The target is a zinc-binding domain-containing protein from Actinomycetes, or possibly one domain of it. Its binding site combines loops with parts of strands and helices.

Target sequence: MTITDLHCDRCDRFISEPAAGVRFVYHPGRAQFRDSSGLLCARCWDELELWLGPDRPLRRCAVCREEVTREQSLHLHRVDDAQSWRLCAPHAVEFLNRLRTVEPKLDPVTFRFPAQE

Starting antibody Fv: VH: QVQLVESGGGVVRPGRSLRLSCAASGFIFSLKEMNWVRQAPGKGLEWVAYISKTGFRIYYRDSVKGRFTISRDDSKNTLYLQMNSLRTEDTAVYYCARLKLKYDPFYPNDFDEAVWGLGTTVTVSS VL: DIVMTQSPLSLSVTPGEPASISCRSSQSLLHSNGNYLLDWYLQKPGHSPQLLIYLASKRDSGVPDRFSGSGSGTEYTLKISRVEAEDVGVYYCMQLVQVPLTFGQGTKLEIK

Here is the predicted structure of the unmutated complex.
Amino acid sequence: MTITDLHCDRCDRFISEPAAGVRFVYHPGRAQFRDSSGLLCARCWDELELWLGPDRPLRRCAVCREEVTREQSLHLHRVDDAQSWRLCAPHAVEFLNRLRTVEPKLDPVTFRFPAQE
Amino acid sequence: QVQLVESGGGVVRPGRSLRLSCAASGFIFSLKEMNWVRQAPGKGLEWVAYISKTGFRIYYRDSVKGRFTISRDDSKNTLYLQMNSLRTEDTAVYYCARLKLKYDPFYPNDFDEAVWGLGTTVTVSS
Amino acid sequence: DIVMTQSPLSLSVTPGEPASISCRSSQSLLHSNGNYLLDWYLQKPGHSPQLLIYLASKRDSGVPDRFSGSGSGTEYTLKISRVEAEDVGVYYCMQLVQVPLTFGQGTKLEIK
């Protein structure tokens, strides 16, 4: 058992190799920020994708369609293909909370993206 | 700037409890896995505990398992270490740390910096 | 547990001269992704540790190129091509292949 073993970020099932799951990167702000990478099993990805929807409007939140700035949004990109989504702060919070099960949920009222230097 | 600040250390007798806190700023804390590492006076570094970004996976070194609990409150950007049944051998400076743990070439993490706090001192003495 | 053994445990170096620190692991640090999961840290006096080298050979951001790491399998080396006064402190290797994460005992580097 190692800290480097791969698990679904949502349901924690073991994933034997990266290709056995759906890999994605997400980062706050402009593309020069370095990403957190994520990995979901196929089932958890399908549920997330239903919530995100089919559209990829990079200047608008994928969920609510409100205009967003790059500095005040979360970029989500599926590594295996060209699909990308951008999320406003409330929906970035919901995305992050969807990757968790039982912990204190992030509050969209108090959540802040990291400041640019 | 990315920053980690520990607090909650002190002097206590064996058998007592302390809770350490680590306040994170300059990054989205919920996106990062976190660790506690300690250093006894005049000794080397010793890894204590790990928590994944989702909180689902938690690992401890054997000598603290059952006594220490790592947890996180992502709404407060804070990492915790609850230390129960403290022993003299737990005396150390405790560091909150973000370590470079994922080295998969398919994940572009070249700028995930290793970040360590300044440490908080725990002294357990009778 | 993977035991990490450093040598020497203490090193006294004239400024401008090279230094070499070795680290041996009780088992291979090779990960299935082809990388050797070995970090080098420097802890300067009175400071928290700072990362120098990751994946056995890659310098962390801002680390001078006089620091280099090498090795594979169970044997790893940190080299400083020309030691400077600011390099004083204790150097640690750490393996990340398995839990518990484990450090070497440390190598104290001093200036002669």

All structures and binding effects here are computed, not measured, with each verdict reflecting a model's assessment of the predicted interface. Binder residues are marked HC (heavy chain) or LC (light chain), and unmarked residues are the target's. Numbering is sequential along each chain.

## Variant 1

Problem: HC R57 hydrogen-bonds to H7 and salt-bridges D12, while HC Y107 rests against R23 and S37. What do HC R57->L and HC Y107->E do?

Solution: The pair ranks far worse, with no reliable pose. Losing polar bonds, aromatic packing or both could explain it.

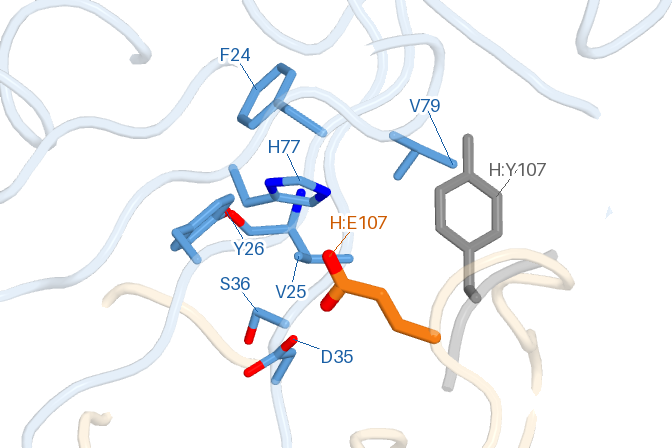
HC Y107->E overlaid on the earlier pose near Y26, D35 and S36, with the old side chain gray, the new orange and target residues blue. Only one of the repeated predictions is pictured each time, with dashes for its possible hydrogen bonds; some don't hold up in repeat predictions, and the text doesn't count them.

## Variant 2

Problem: HC Y50 and LC V99 both touch I3. How do HC Y50->I and LC V99->D fare?

Solution: They are predicted to be strongly deleterious, leaving the pose uncertain. Removing a ring and adding a charge probably spoils the nonpolar surroundings of I3.

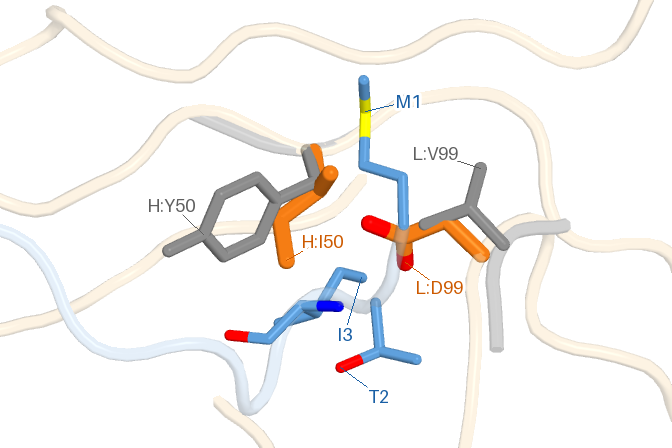
HC Y50->I and LC V99->D overlaid on the earlier pose near I3.

## Variant 3

Problem: HC F111 has no stable target contact, and HC D112 grazes D35. What follows from HC F111->I and HC D112->R?

Solution: Predicted binding weakens sharply, and no dependable pose emerges. These sparse contacts do not explain why.

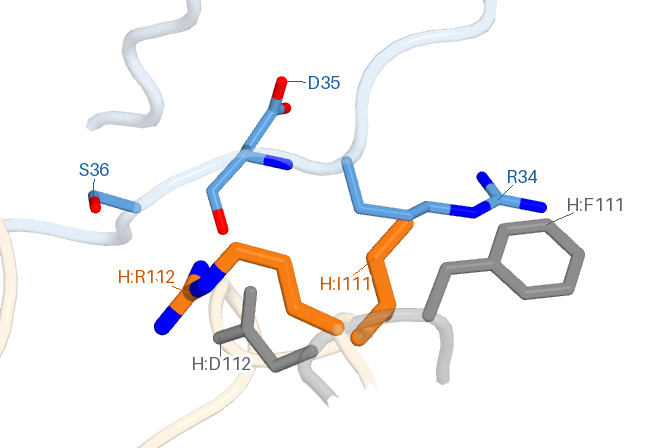
HC F111->I and HC D112->R overlaid on the earlier pose near R34, D35 and S36.

## Variant 4

Problem: HC Y59 lies against I3. What does HC Y59->G do?

Solution: This is a far poorer predicted binder, without a settled pose. Glycine likely uncovers I3 and may loosen the binder's backbone.

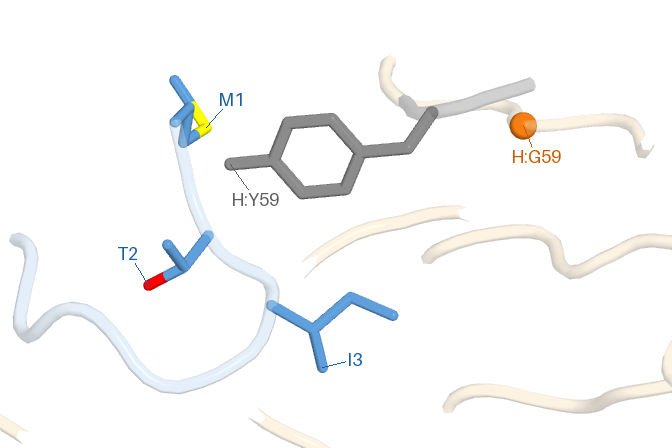
HC Y59->G beside M1, T2 and I3.

## Variant 5

Problem: HC F27 brushes P114. How does HC F27->Y compare?

Solution: It is predicted to be neutral and is not kept. Tyrosine makes the same faint contact, so its hydroxyl apparently adds little.

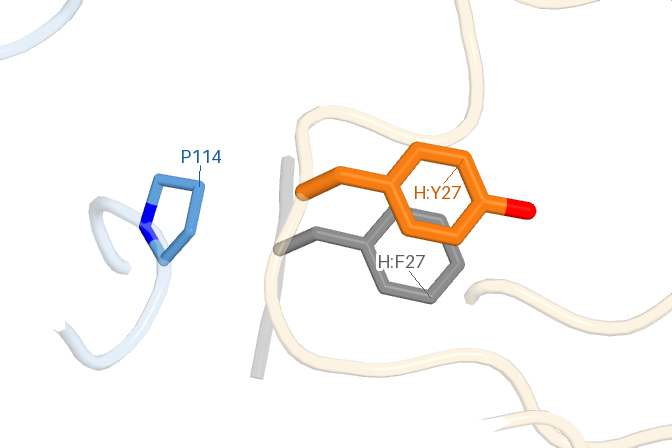
HC F27->Y beside P114.

## Variant 6

Problem: LC V99 sits against I3. What happens with LC V99->F?

Solution: The variant ranks far worse and cannot be placed reliably. Phenylalanine is still hydrophobic, so its bulk is the likely difficulty.

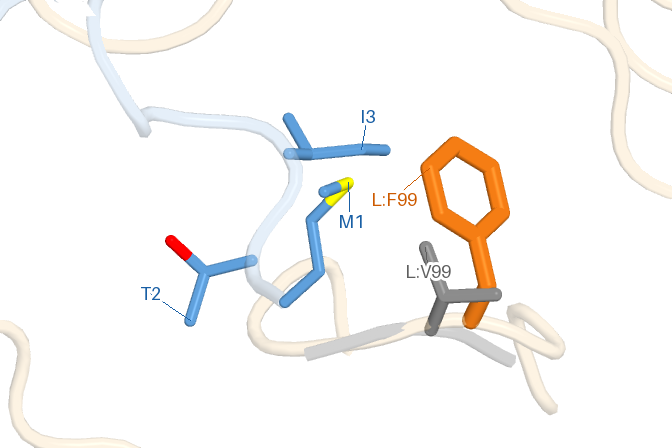
LC V99->F beside M1, T2 and I3.

## Variant 7

Problem: HC F56 contacts D12 and T101, while HC D104 skims P18 and R23. What do HC F56->K and HC D104->Y do?

Solution: Together they are predicted to be beneficial, and this variant replaces the starting design as the incumbent. HC K56 still touches D12 and hydrogen-bonds to T101, HC Y104 meets L6, and HC T54 gains contact with R10. Lysine plausibly suits the acidic loop and tyrosine the leucine, but their contributions cannot be separated.

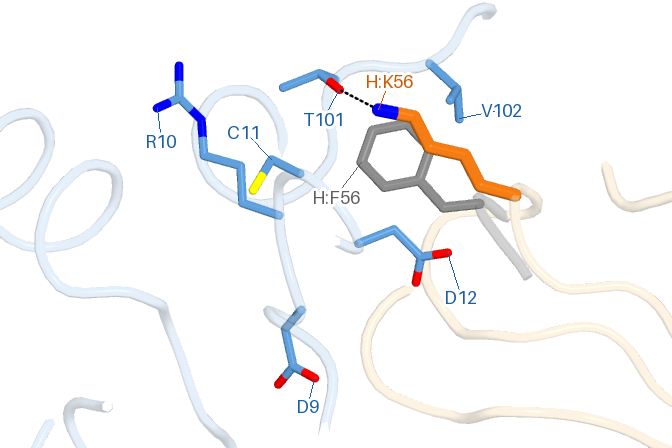
HC F56->K near D9, D12 and T101.

## Variant 8

Problem: HC Y104 now leans on L6. How does HC Y104->I fare?

Solution: It ranks about the same, so tyrosine stays. Isoleucine touches R23 instead, and HC S30 reaches R100, while HC T54 loses R10 and HC S75 loses L106. Gains and losses may cancel.

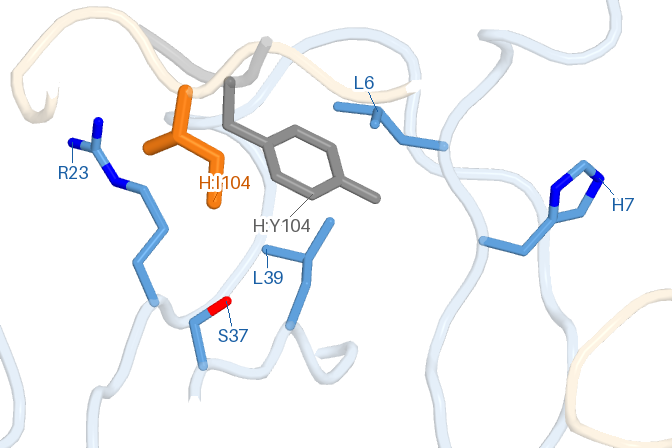
HC Y104->I near L6, R23 and L39.

## Variant 9

Problem: HC R57 lies against H7 and pairs with D12. What does HC R57->G do?

Solution: It is predicted to weaken binding greatly, leaving no trustworthy pose. As variant 1 also suggests, arginine's reach and charge probably matter here.

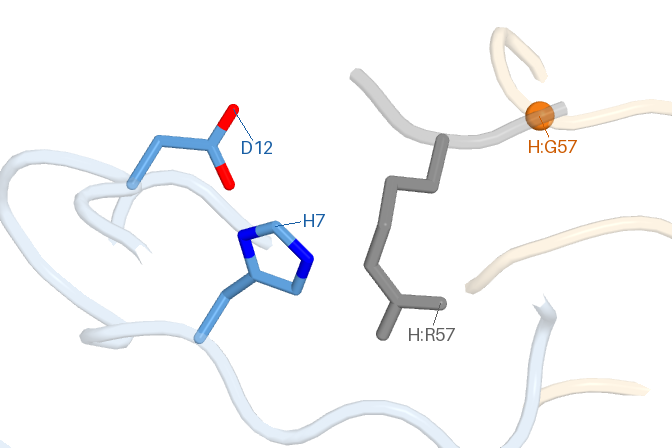
HC R57->G near H7 and D12.

## Variant 10

Problem: HC D112 lightly touches D35 and S36. What follows from HC D112->N?

Solution: The prediction is neutral, and the incumbent stands. Asparagine also brushes S37, while HC T54 loses R10. Removing a negative charge near D35 seems to offer little.

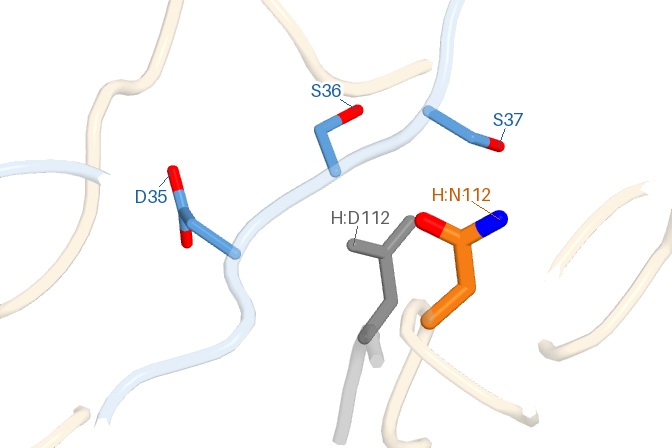
HC D112->N near D35, S36 and S37.

## Variant 11

Problem: HC I28 contacts P28, L96 and P114, and HC F106 contacts R23, S37 and V79. How do HC I28->A and HC F106->S fare?

Solution: They make a much poorer predicted binder with an unresolved pose. Both remove hydrophobic surface, and either loss could be responsible.

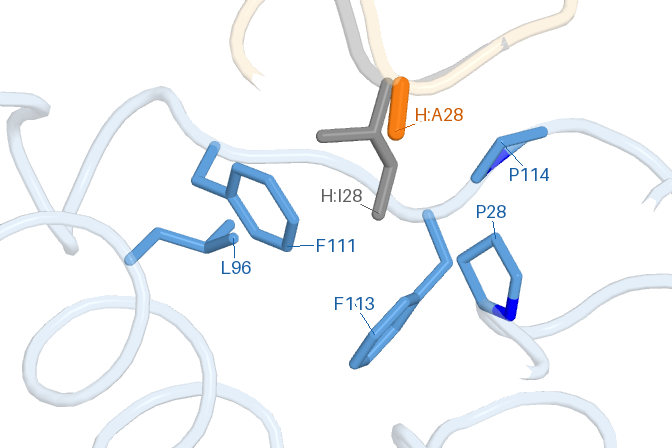
HC I28->A overlaid on the earlier pose near P28, L96 and P114.

## Variant 12

Problem: HC T54 rests on D9 and R10. What does HC T54->W do?

Solution: It is predicted to strengthen binding greatly and joins the incumbent. Tryptophan spans D9, L99 and R100, probably covering surface that threonine cannot reach. The pose shifts: HC I28 trades P28 for Y26 and F113, HC L31 trades Y26 for S37, and HC K56 loses its bond to T101.

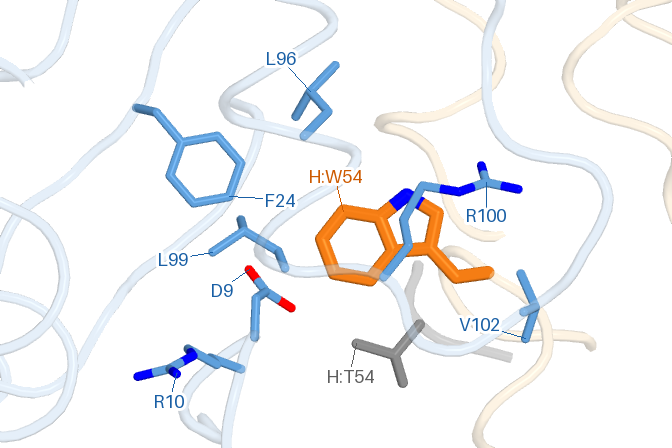
HC T54->W near D9, L99 and R100.

## Variant 13

Problem: HC K53 salt-bridges D9 and hydrogen-bonds to the S37 backbone. What about HC K53->S?

Solution: The mutation is predicted to be highly deleterious, with no convincing pose. Short, uncharged serine presumably cannot link these two target segments.

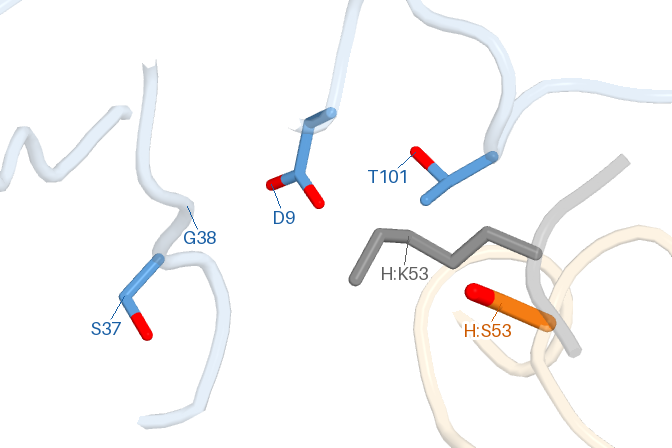
HC K53->S near D9 and S37.

## Variant 14

Problem: HC K56 hydrogen-bonds to the D9 and R10 backbone. HC K102 bonds to the I3 backbone and lies along T4, D5 and L6. What do HC K56->Q and HC K102->F do?

Solution: The variant ranks far worse. Glutamine merely grazes D12, and phenylalanine finds no lasting partner. HC Y59 gains M1, but contacts with L39 and V79 and a bond to S36 disappear. One or both lysines probably anchor the target's backbone.

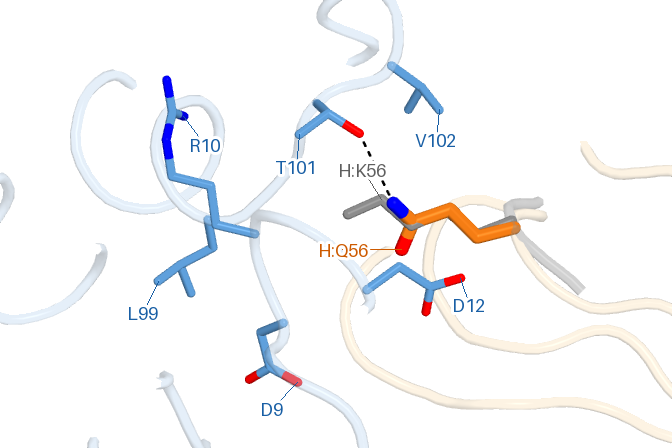
HC K56->Q near D9, R10 and D12.

## Variant 15

Problem: HC D110 salt-bridges R23 and hydrogen-bonds to S36. How does HC D110->F compare?

Solution: It is a poorer predicted binder. Phenylalanine only brushes R34, packing rearranges elsewhere, and HC K32 loses its salt bridge to D35. A nonpolar ring apparently cannot replace the carboxylate's bonds.

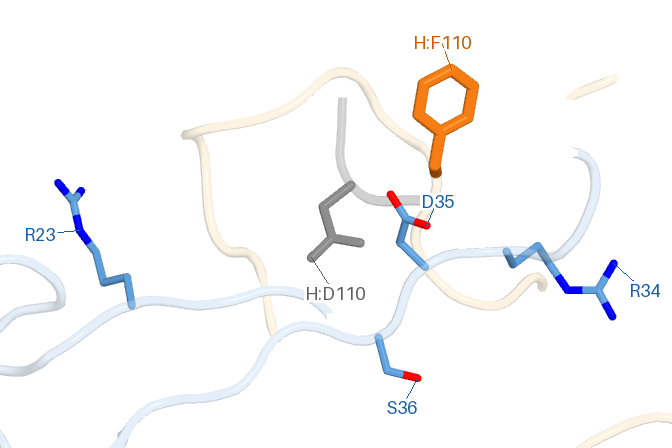
HC D110->F near R23, R34 and S36.

## Variant 16

Problem: HC W54 covers D9, L99 and R100, while HC K102 runs along I3 to L6. What follows from HC W54->M and HC K102->R?

Solution: The pair ranks worse. Methionine keeps L99 and R100 but loses D9. Arginine bonds to the backbone of I3, T4 and D5 but packs only against T4. Links to L39, S36 and R30 also break. Reduced packing may outweigh the added hydrogen bonds, though neither mutation is tested alone.

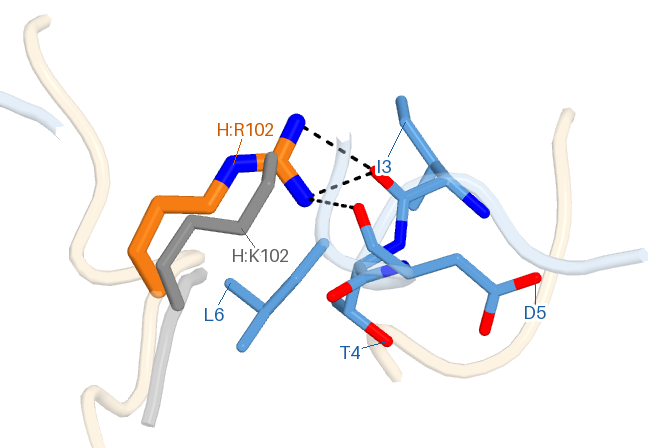
HC K102->R beside I3, T4, D5 and L6.

## Variant 17

Problem: HC Y104 touches L6 and L39. What does HC Y104->F do?

Solution: It is predicted to weaken binding substantially. Phenylalanine retains only L6, the pose moves, and HC I28 loses Y26, F111 and F113. The hydroxyl may help maintain the pose adopted with HC W54, since isoleucine is tolerated before that shift, but the contacts do not show how.

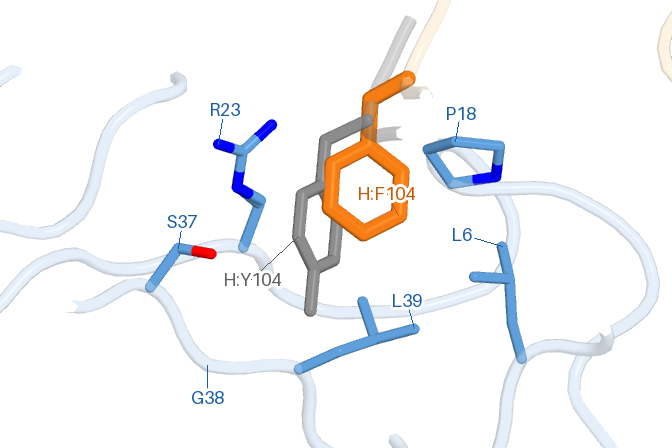
HC Y104->F near L6 and L39.

## The resulting design

The best design is variant 12, carrying HC T54->W, HC F56->K and HC D104->Y. It ranks far better than the start, and its predicted interface is moderately confident.

Final sequence: VH: QVQLVESGGGVVRPGRSLRLSCAASGFIFSLKEMNWVRQAPGKGLEWVAYISKWGKRIYYRDSVKGRFTISRDDSKNTLYLQMNSLRTEDTAVYYCARLKLKYYPFYPNDFDEAVWGLGTTVTVSS VL: DIVMTQSPLSLSVTPGEPASISCRSSQSLLHSNGNYLLDWYLQKPGHSPQLLIYLASKRDSGVPDRFSGSGSGTEYTLKISRVEAEDVGVYYCMQLVQVPLTFGQGTKLEIK

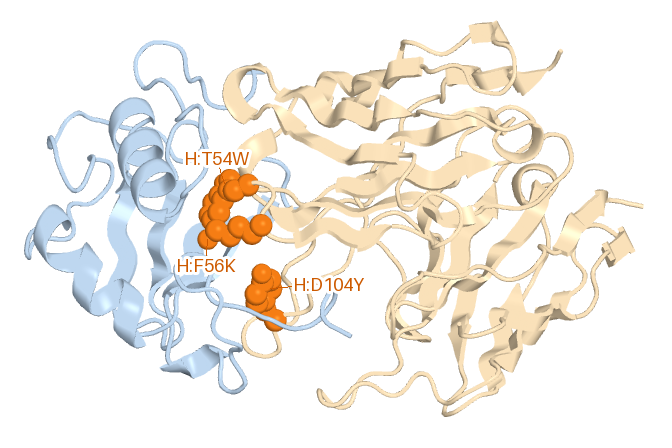
The final complex, with the target pale blue, the binder pale orange and the mutated side chains as orange spheres.

The predictions favor a snug hydrophobic cradle for I3, formed by HC Y50, HC Y59, HC L101 and LC V99. Along the loop from H7 to D12, they favor long, positive side chains at HC K53, HC R57 and probably HC K56, with the broad ring of HC W54 reaching L99 and R100.

In the third HC binding loop, they favor acidic HC D110 facing R23, tyrosine at HC Y104 beside L6 and L39, and probably HC K102 along the target's backbone. Hydrophobic HC I28 and HC F106 also look worth keeping, though they are tested only together.

For predicted binding, avoid stripping or crowding the I3 cradle, shortening the basic anchors, or replacing bonded, charged side chains with phenylalanine.